# Interface mutations in a nanobody against a KTSC domain-containing protein

The nanobody covers a surface made of strands, a short loop and a helical face on a KTSC domain-containing protein from Verrucomicrobiota. The strands are rich in basic side chains, while the helical face runs from acidic residues past a leucine to a lysine and an arginine. All structures and effects on binding described here are computed, and none has been tested experimentally.

Target sequence: MPRAIGWNKRDPELGKLKIEARIFGNKLTFHRQAGRFEQWEEFTPDEEDWDTVNELAENKFQRGKVQAQHLKIIQARGRKF

Starting nanobody sequence: EVQLVESGGGVVQPGGSLRLSCAASGFTSSLMYLYWYRQAAGIERELIASIHRSGSTSYVDSVKGRFTISRDNSENTMYLQMNSLRAEDTGLYYCAADEISDDPDDDPDYWGQGTLVTVSS

The predicted pose of the binder on its target:
Amino acid sequence: MPRAIGWNKRDPELGKLKIEARIFGNKLTFHRQAGRFEQWEEFTPDEEDWDTVNELAENKFQRGKVQAQHLKIIQARGRKF
Amino acid sequence: EVQLVESGGGVVQPGGSLRLSCAASGFTSSLMYLYWYRQAAGIERELIASIHRSGSTSYVDSVKGRFTISRDNSENTMYLQMNSLRAEDTGLYYCAADEISDDPDDDPDYWGQGTLVTVSS
Repeated sequence: MPRAIGWNKRDPELGKLKIEARIFGNKLTFHRQAGRFEQWEEFTPDEEDWDTVNELAENKFQRGKVQAQHLKIIQARGRKF
Repeated sequence: EVQLVESGGGVVQPGGSLRLSCAASGFTSSLMYLYWYRQAAGIERELIASIHRSGSTSYVDSVKGRFTISRDNSENTMYLQMNSLRAEDTGLYYCAADEISDDPDDDPDYWGQGTLVTVSS
């Protein structure tokens, strides 16, 4: 799996969802999985997803676990600068 | 440590309204999500509403259009406005919270002790 940042989200209807923000060839996509053996679906992130991934990416960058290039892509919400 | 304290529960007629509050204290700047759960007798706790620190909300279908979750980050307080209450809304209502984490547990990080809501004619 290429570079990914993951977390869990508790949804009142869908239950606990695993979320992954994935970067492959400078393309940022978001995927979710409703259960351990369920298929992953790509989805469009909302404002809570952006807030979460930006803080996780910054924390991981400070620990040397995310490259500066990838942090910039996430901060820009996948748009080119 | 974070502490959560609920208030506002009580007895109300069907069709009535209540507003629950959840006051958070301690190191609250790391809280990402706040939740309302409810528990009827003999049933597991059910997540009914969530709110992200960005203001984004989600609800279980059975309360959509009747309940509104909100948070006031400046006061570290979350609310649940419950309108059009029904007998099946009777139960113990808990607030809960998660810190931001890339490896959270199955259960929320923090829980209140609960406030009782009784809807009876």

Numbering is sequential along each chain. Initially, the binder's CDR1 and CDR2 loops meet the helical face, its framework lies against target residues Arg10 to Glu13, and CDR3 reaches both helix and strands. Each design is built from and compared with the working design, the best one so far.

## P108W

With P108W in CDR3, predicted binding is improved. The proline rests against target Arg10, whereas the tryptophan has no stable contact with the target. The pose shifts: binder Tyr33 meets target Lys9, and binder Tyr35 and Tyr37 gain hydrogen bonds to target Arg10, while contacts with target Pro12, Glu13 and Asp51 are lost. The benefit therefore seems indirect, arising from how the nanobody is seated. P108W enters the working design.

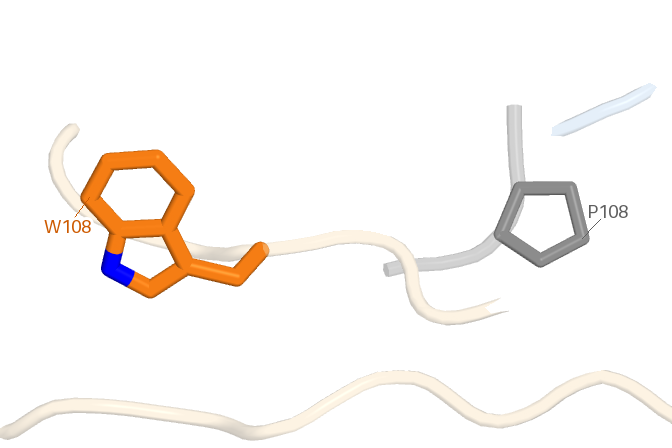
P108W with the old binder overlaid on the new pose, the old side chain gray and the new one orange; target residues, blue in other close-ups, are too distant to appear. The close-ups each come from a single predicted structure, whose polar contacts are dashed; the description keeps to bonds found in a majority of the models.

## M32L

M32L in CDR1 is predicted to weaken binding. Methionine lies against target Thr52 and Glu55, but leucine keeps only the Thr52 contact, and binder Ile100 trades target Trp7 for Leu56. The shorter, branched side chain may give up reach along the helix without offering a polar interaction in return. The working design keeps Met32.

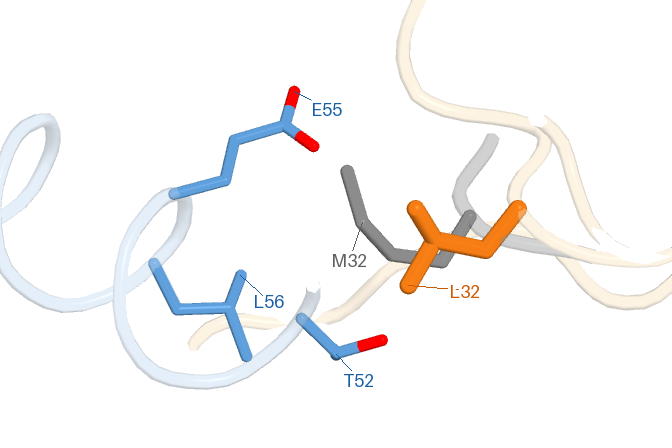
M32L beside target Thr52, Glu55 and Leu56.

## D107G

The CDR3 mutation D107G has a negative predicted effect. Aspartate forms a hydrogen bond with target Asn8, and glycine makes no persistent contact. Binder Pro104 gains contacts along target Gly6 to Asn8, while binder Ile100 leaves target Trp7. These gains apparently fail to offset the lost bond or the flexibility that glycine adds, and the mutation is dropped.

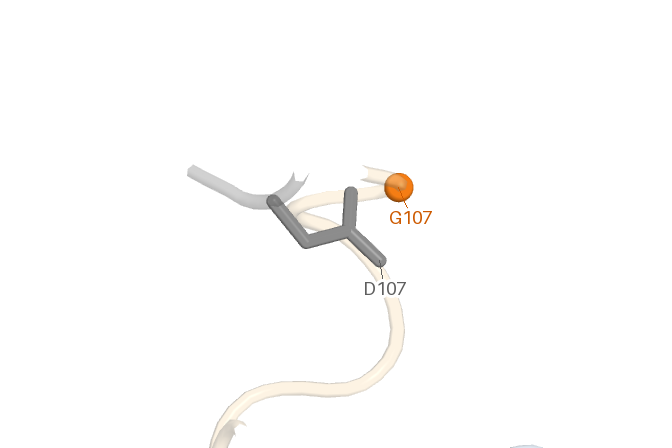
D107G with the old binder overlaid on the new pose and no target residue near enough to draw.

## H52N

H52N in CDR2 is predicted to be strongly deleterious. Histidine sits against target Glu48 and forms a hydrogen bond with target Thr52. With asparagine, the nanobody cannot be placed reliably, so its new contacts are unknown. Asparagine can also form hydrogen bonds, which suggests that the ring's reach and packing surface matter here. Binder His52 stays.

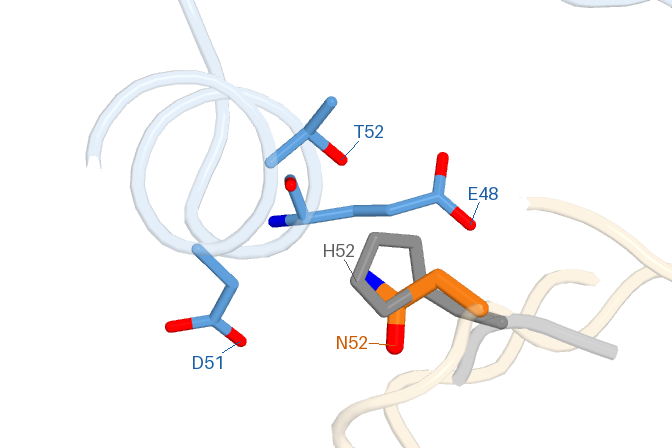
H52N with target Glu48, Asp51 and Thr52.

## M32N

When M32N is introduced in CDR1, the modelled interface improves. Methionine's packing against target Thr52 and Glu55 gives way to a hydrogen bond with Thr52. Binder His52 and Ala97 gain hydrogen bonds to target Glu48 and Arg10, respectively, and binder Arg53 regains a salt bridge with target Asp51, although binder Ile100 leaves target Trp7. Since the similarly sized leucine fares worse, the polar amide is the likely advantage. M32N is carried forward.

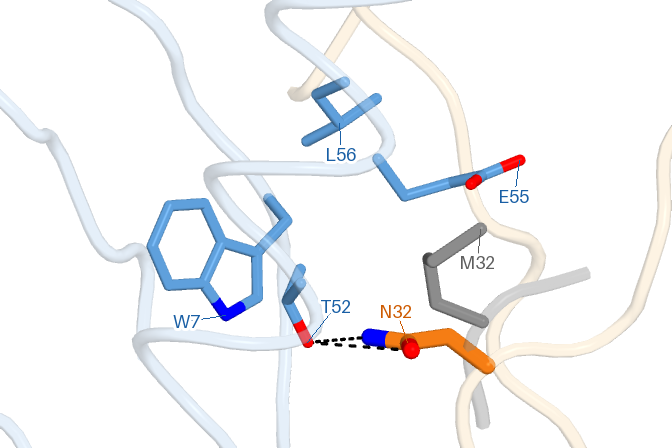
M32N among target Trp7, Thr52, Glu55 and Leu56.

## Y33T

Y33T in CDR1 sharply reduces predicted binding. Tyrosine spans strand and helix, touching target Lys9 and Glu48 and forming a hydrogen bond to the latter. Threonine, probably too short for this span, has no lasting contact. CDR3 also loses interactions with target Asn8, Arg10 and Arg63. The working design is unchanged.

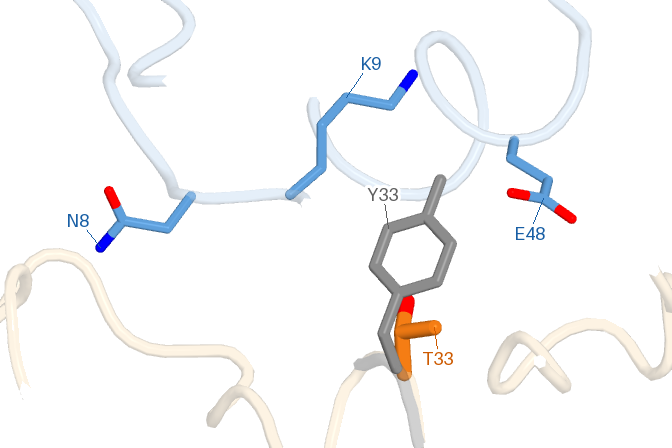
Y33T near target Asn8, Lys9 and Glu48.

## Y33W

At the same position, Y33W is predicted to weaken binding greatly. No dependable pose emerges to show what replaces the contacts with target Lys9 and Glu48. Taken with the threonine result, this suggests that an aromatic ring alone is insufficient and that tyrosine's dimensions and hydroxyl suit the site. Binder Tyr33 is retained.

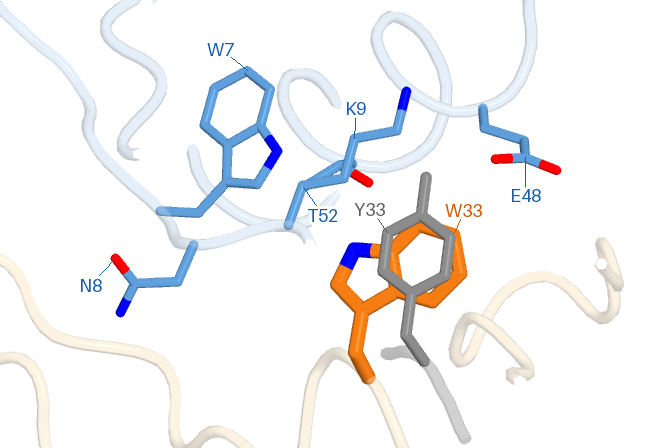
Y33W with target Trp7, Asn8, Lys9, Glu48 and Thr52.

## I100F

With I100F in CDR3, the modelled interface deteriorates markedly. Isoleucine rests on target Glu55 and Leu56, and phenylalanine keeps both while adding target Thr52. The contacts alone do not explain the loss, though a rigid ring may fit poorly against this part of the helix. The mutation is not kept.

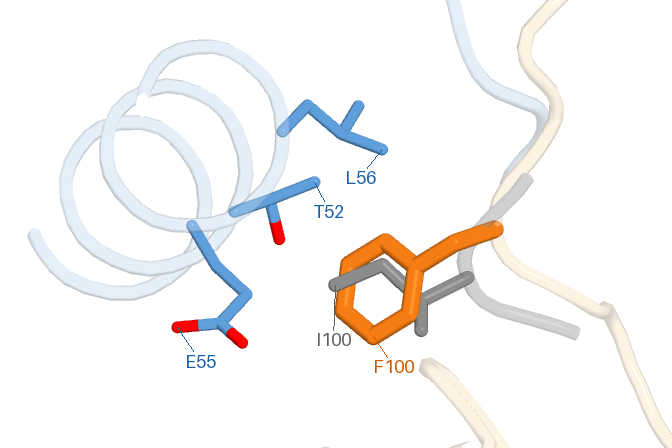
I100F against target Thr52, Glu55 and Leu56.

## S54T/I100L

The pair S54T/I100L, in CDR2 and CDR3, is predicted to strengthen binding. Binder Ser54 only grazes target Glu48, whereas threonine, with its extra methyl group, settles against target Asp51. Leucine preserves isoleucine's contacts with target Glu55 and Leu56. Binder His52 loses its hydrogen bond to the backbone of target Glu48. Either mutation could improve the fit, and their contributions cannot be separated. Both join the working design.

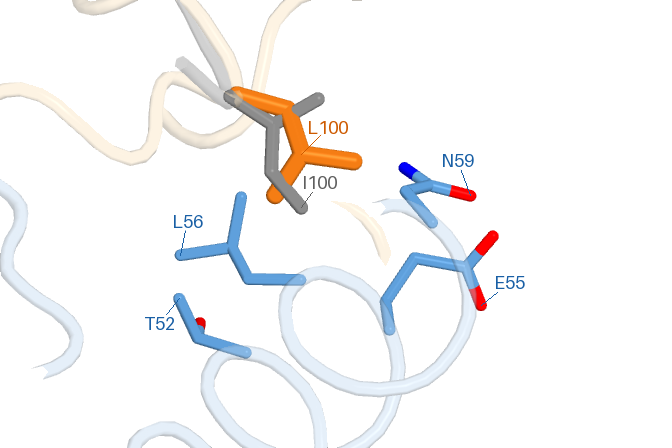
I100L beside target Thr52, Glu55, Leu56 and Asn59.

## N32V/Y35N

For N32V/Y35N in CDR1, the predicted effect is strongly negative. Valine cannot make asparagine's hydrogen bond and only brushes target Thr52. Binder Tyr35 lies against target Arg10 and bonds to its backbone, but its replacement holds no contact. Binder Tyr37 and Leu47 also disengage from that arginine, and binder Asp61 approaches the similarly charged target Glu13. Either mutation may be responsible, and neither is adopted.

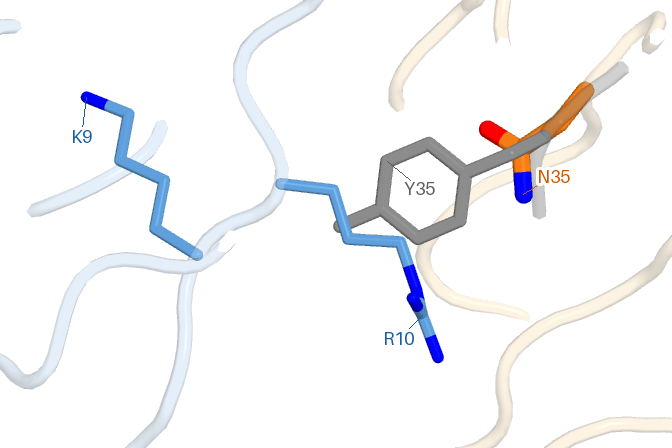
Y35N with target Lys9 and Arg10.

## R53Y/P104A

R53Y/P104A, in CDR2 and CDR3, leaves predicted binding essentially unchanged. Tyrosine replaces arginine's salt bridge to target Asp51 with a hydrogen bond to that residue's backbone and still touches target Glu55. Alanine gives up proline's contact with target Gly6. Binder His52 and Asp105 lose contact with target Asp51 and Lys18, respectively. The mutations may each be tolerated or may offset one another, and the working design stays as it is.

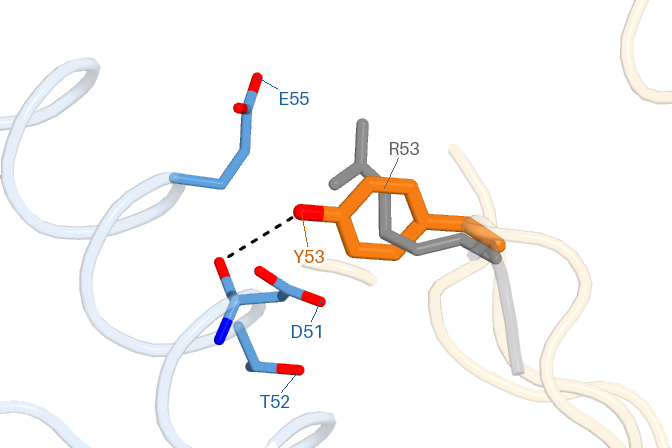
R53Y near target Asp51, Thr52 and Glu55.

## L100N

L100N in CDR3 is predicted to be highly deleterious. Leucine lies on target Glu55 and Leu56, whereas asparagine moves to the strand, touching target Trp7 and forming hydrogen bonds with target Asn8. Among other rearrangements, binder Asn32 and Ala97 lose their bonds to target Thr52 and Arg10. New polar contacts seem a poor substitute for nonpolar packing on the helix, and the leucine remains.

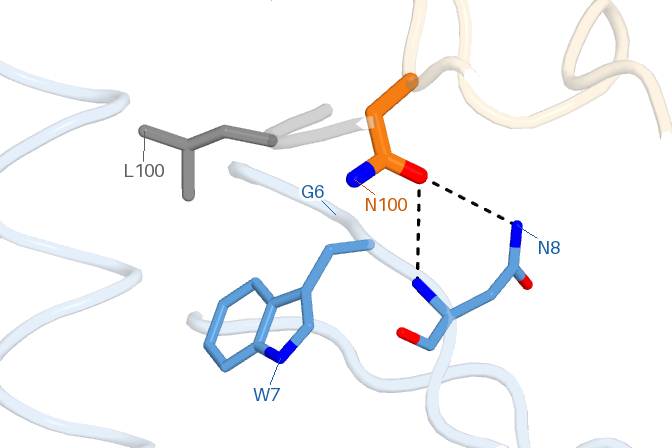
L100N with target Gly6, Trp7 and Asn8, the old binder overlaid on the new pose.

## D98Q

With D98Q in CDR3, predicted binding is reduced. Aspartate touches target Asn8 and forms a salt bridge with target Arg10. Neutral glutamine forms hydrogen bonds with that asparagine but forfeits the bridge. Binder Tyr37 also lets go of target Arg10, and binder Ser56 loses its bond to target Glu48. A negative charge appears preferable beside this basic strand, and the aspartate is kept.

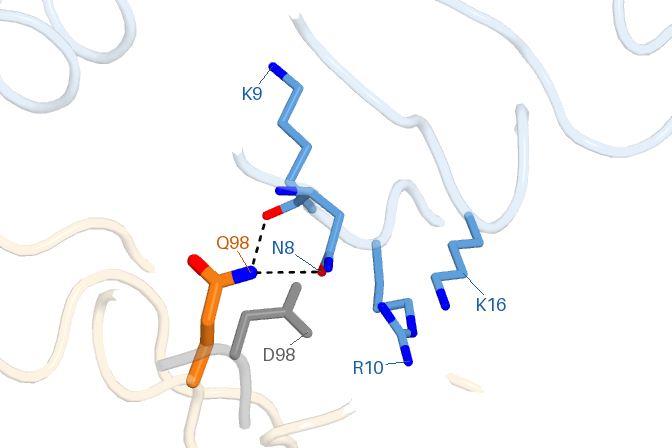
D98Q among target Asn8, Lys9, Arg10 and Lys16.

## S56Y/D106R

S56Y/D106R, in CDR2 and CDR3, is predicted to weaken binding. Tyrosine still touches target Glu48 but lacks serine's hydrogen bond to it. Binder Asp106 bonds through its backbone to target Asn8, while arginine finds no steady partner. Salt bridges to target Asp51 and Arg10 also disappear. Extra bulk at the helix or positive charge near the basic strands could be the cause. Both mutations are discarded.

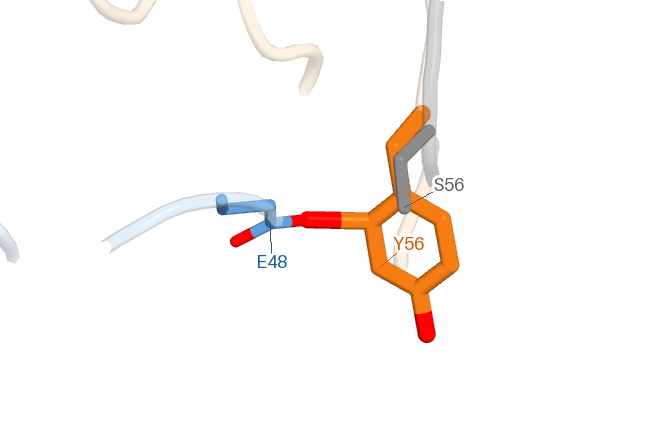
S56Y beside target Glu48.

## D107E

D107E in CDR3 is predicted to be roughly neutral. In the working design, this aspartate only skims target Asn8, Lys16 and Lys18, and glutamate makes no sustained contact. Unlike the earlier glycine, glutamate preserves the charge without freeing the backbone, which may explain the tolerance. The working design retains Asp107.

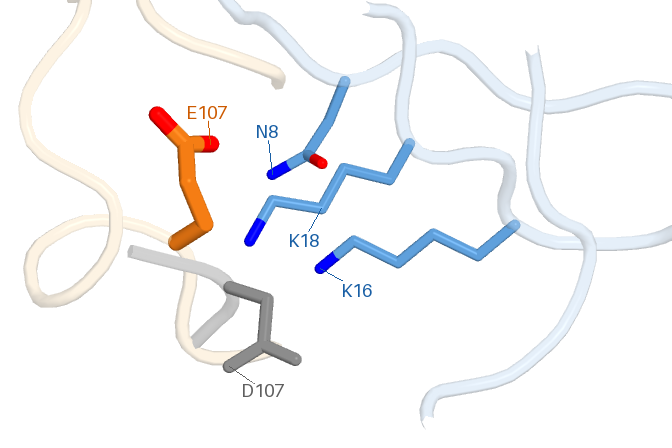
D107E with target Asn8, Lys16 and Lys18.

## R53P/D109Y

With R53P/D109Y, in CDR2 and CDR3, the modelled interface deteriorates severely. Binder Arg53 normally pairs with target Asp51 and rests on target Glu55, while binder Asp109 forms salt bridges with target Arg10 and Lys16. The mutant's placement is too uncertain to assign contacts. Lost charge pairing or distortion of CDR2 by proline could contribute, but neither mutation is tested alone. The pair is not carried forward.

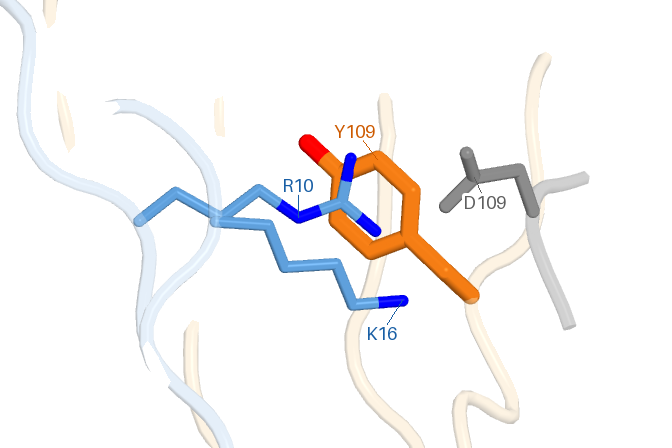
D109Y near target Arg10 and Lys16, with the variant overlaid on the earlier design's pose.

## M32N/S54T/I100L/P108W

The best design overall carries M32N/S54T/I100L/P108W. Its predicted binding is greatly improved over that of the starting nanobody, and its interface is modelled with confidence.

Final nanobody sequence: EVQLVESGGGVVQPGGSLRLSCAASGFTSSLNYLYWYRQAAGIERELIASIHRTGSTSYVDSVKGRFTISRDNSENTMYLQMNSLRAEDTGLYYCAADELSDDPDDDWDYWGQGTLVTVSS

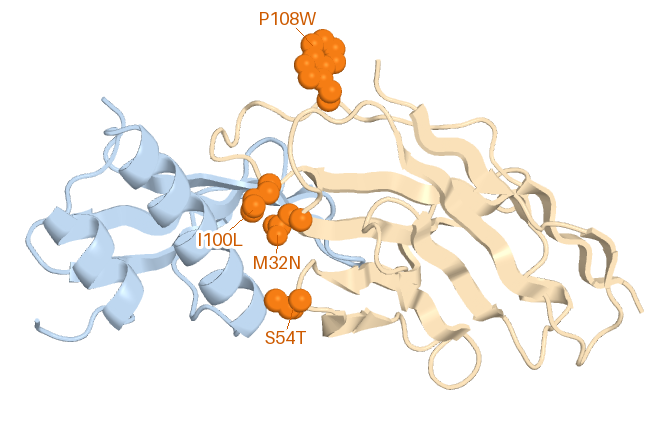
The whole final complex, with the target pale blue, the binder pale orange and the side chains that differ from the start as orange spheres.

Along the target's helical face, the predictions favor polar partners of the appropriate size: binder Asn32 and His52 for target Thr52, and binder Tyr33 and Ser56 for target Glu48. Binder Arg53 and Thr54 cover target Asp51, and binder Asp102 pairs with target Lys60 and Arg63. Binder position 100 is best served by a medium aliphatic side chain, leucine or isoleucine, against target Glu55 and Leu56.

On the strands, the predictions favor surrounding target Arg10 with the binder's Tyr35, Tyr37 and Leu47 and its acidic Asp98 and Asp109. Tryptophan at binder position 108 appears to help indirectly, through the pose.

In the binder, the predictions argue against replacing Tyr33 or His52, placing an aromatic ring or an amide at position 100, neutralizing Asp98, or using leucine at 32 or glycine at 107. They generally favor preserving the contacts on both helix and strands over gaining new ones at their expense.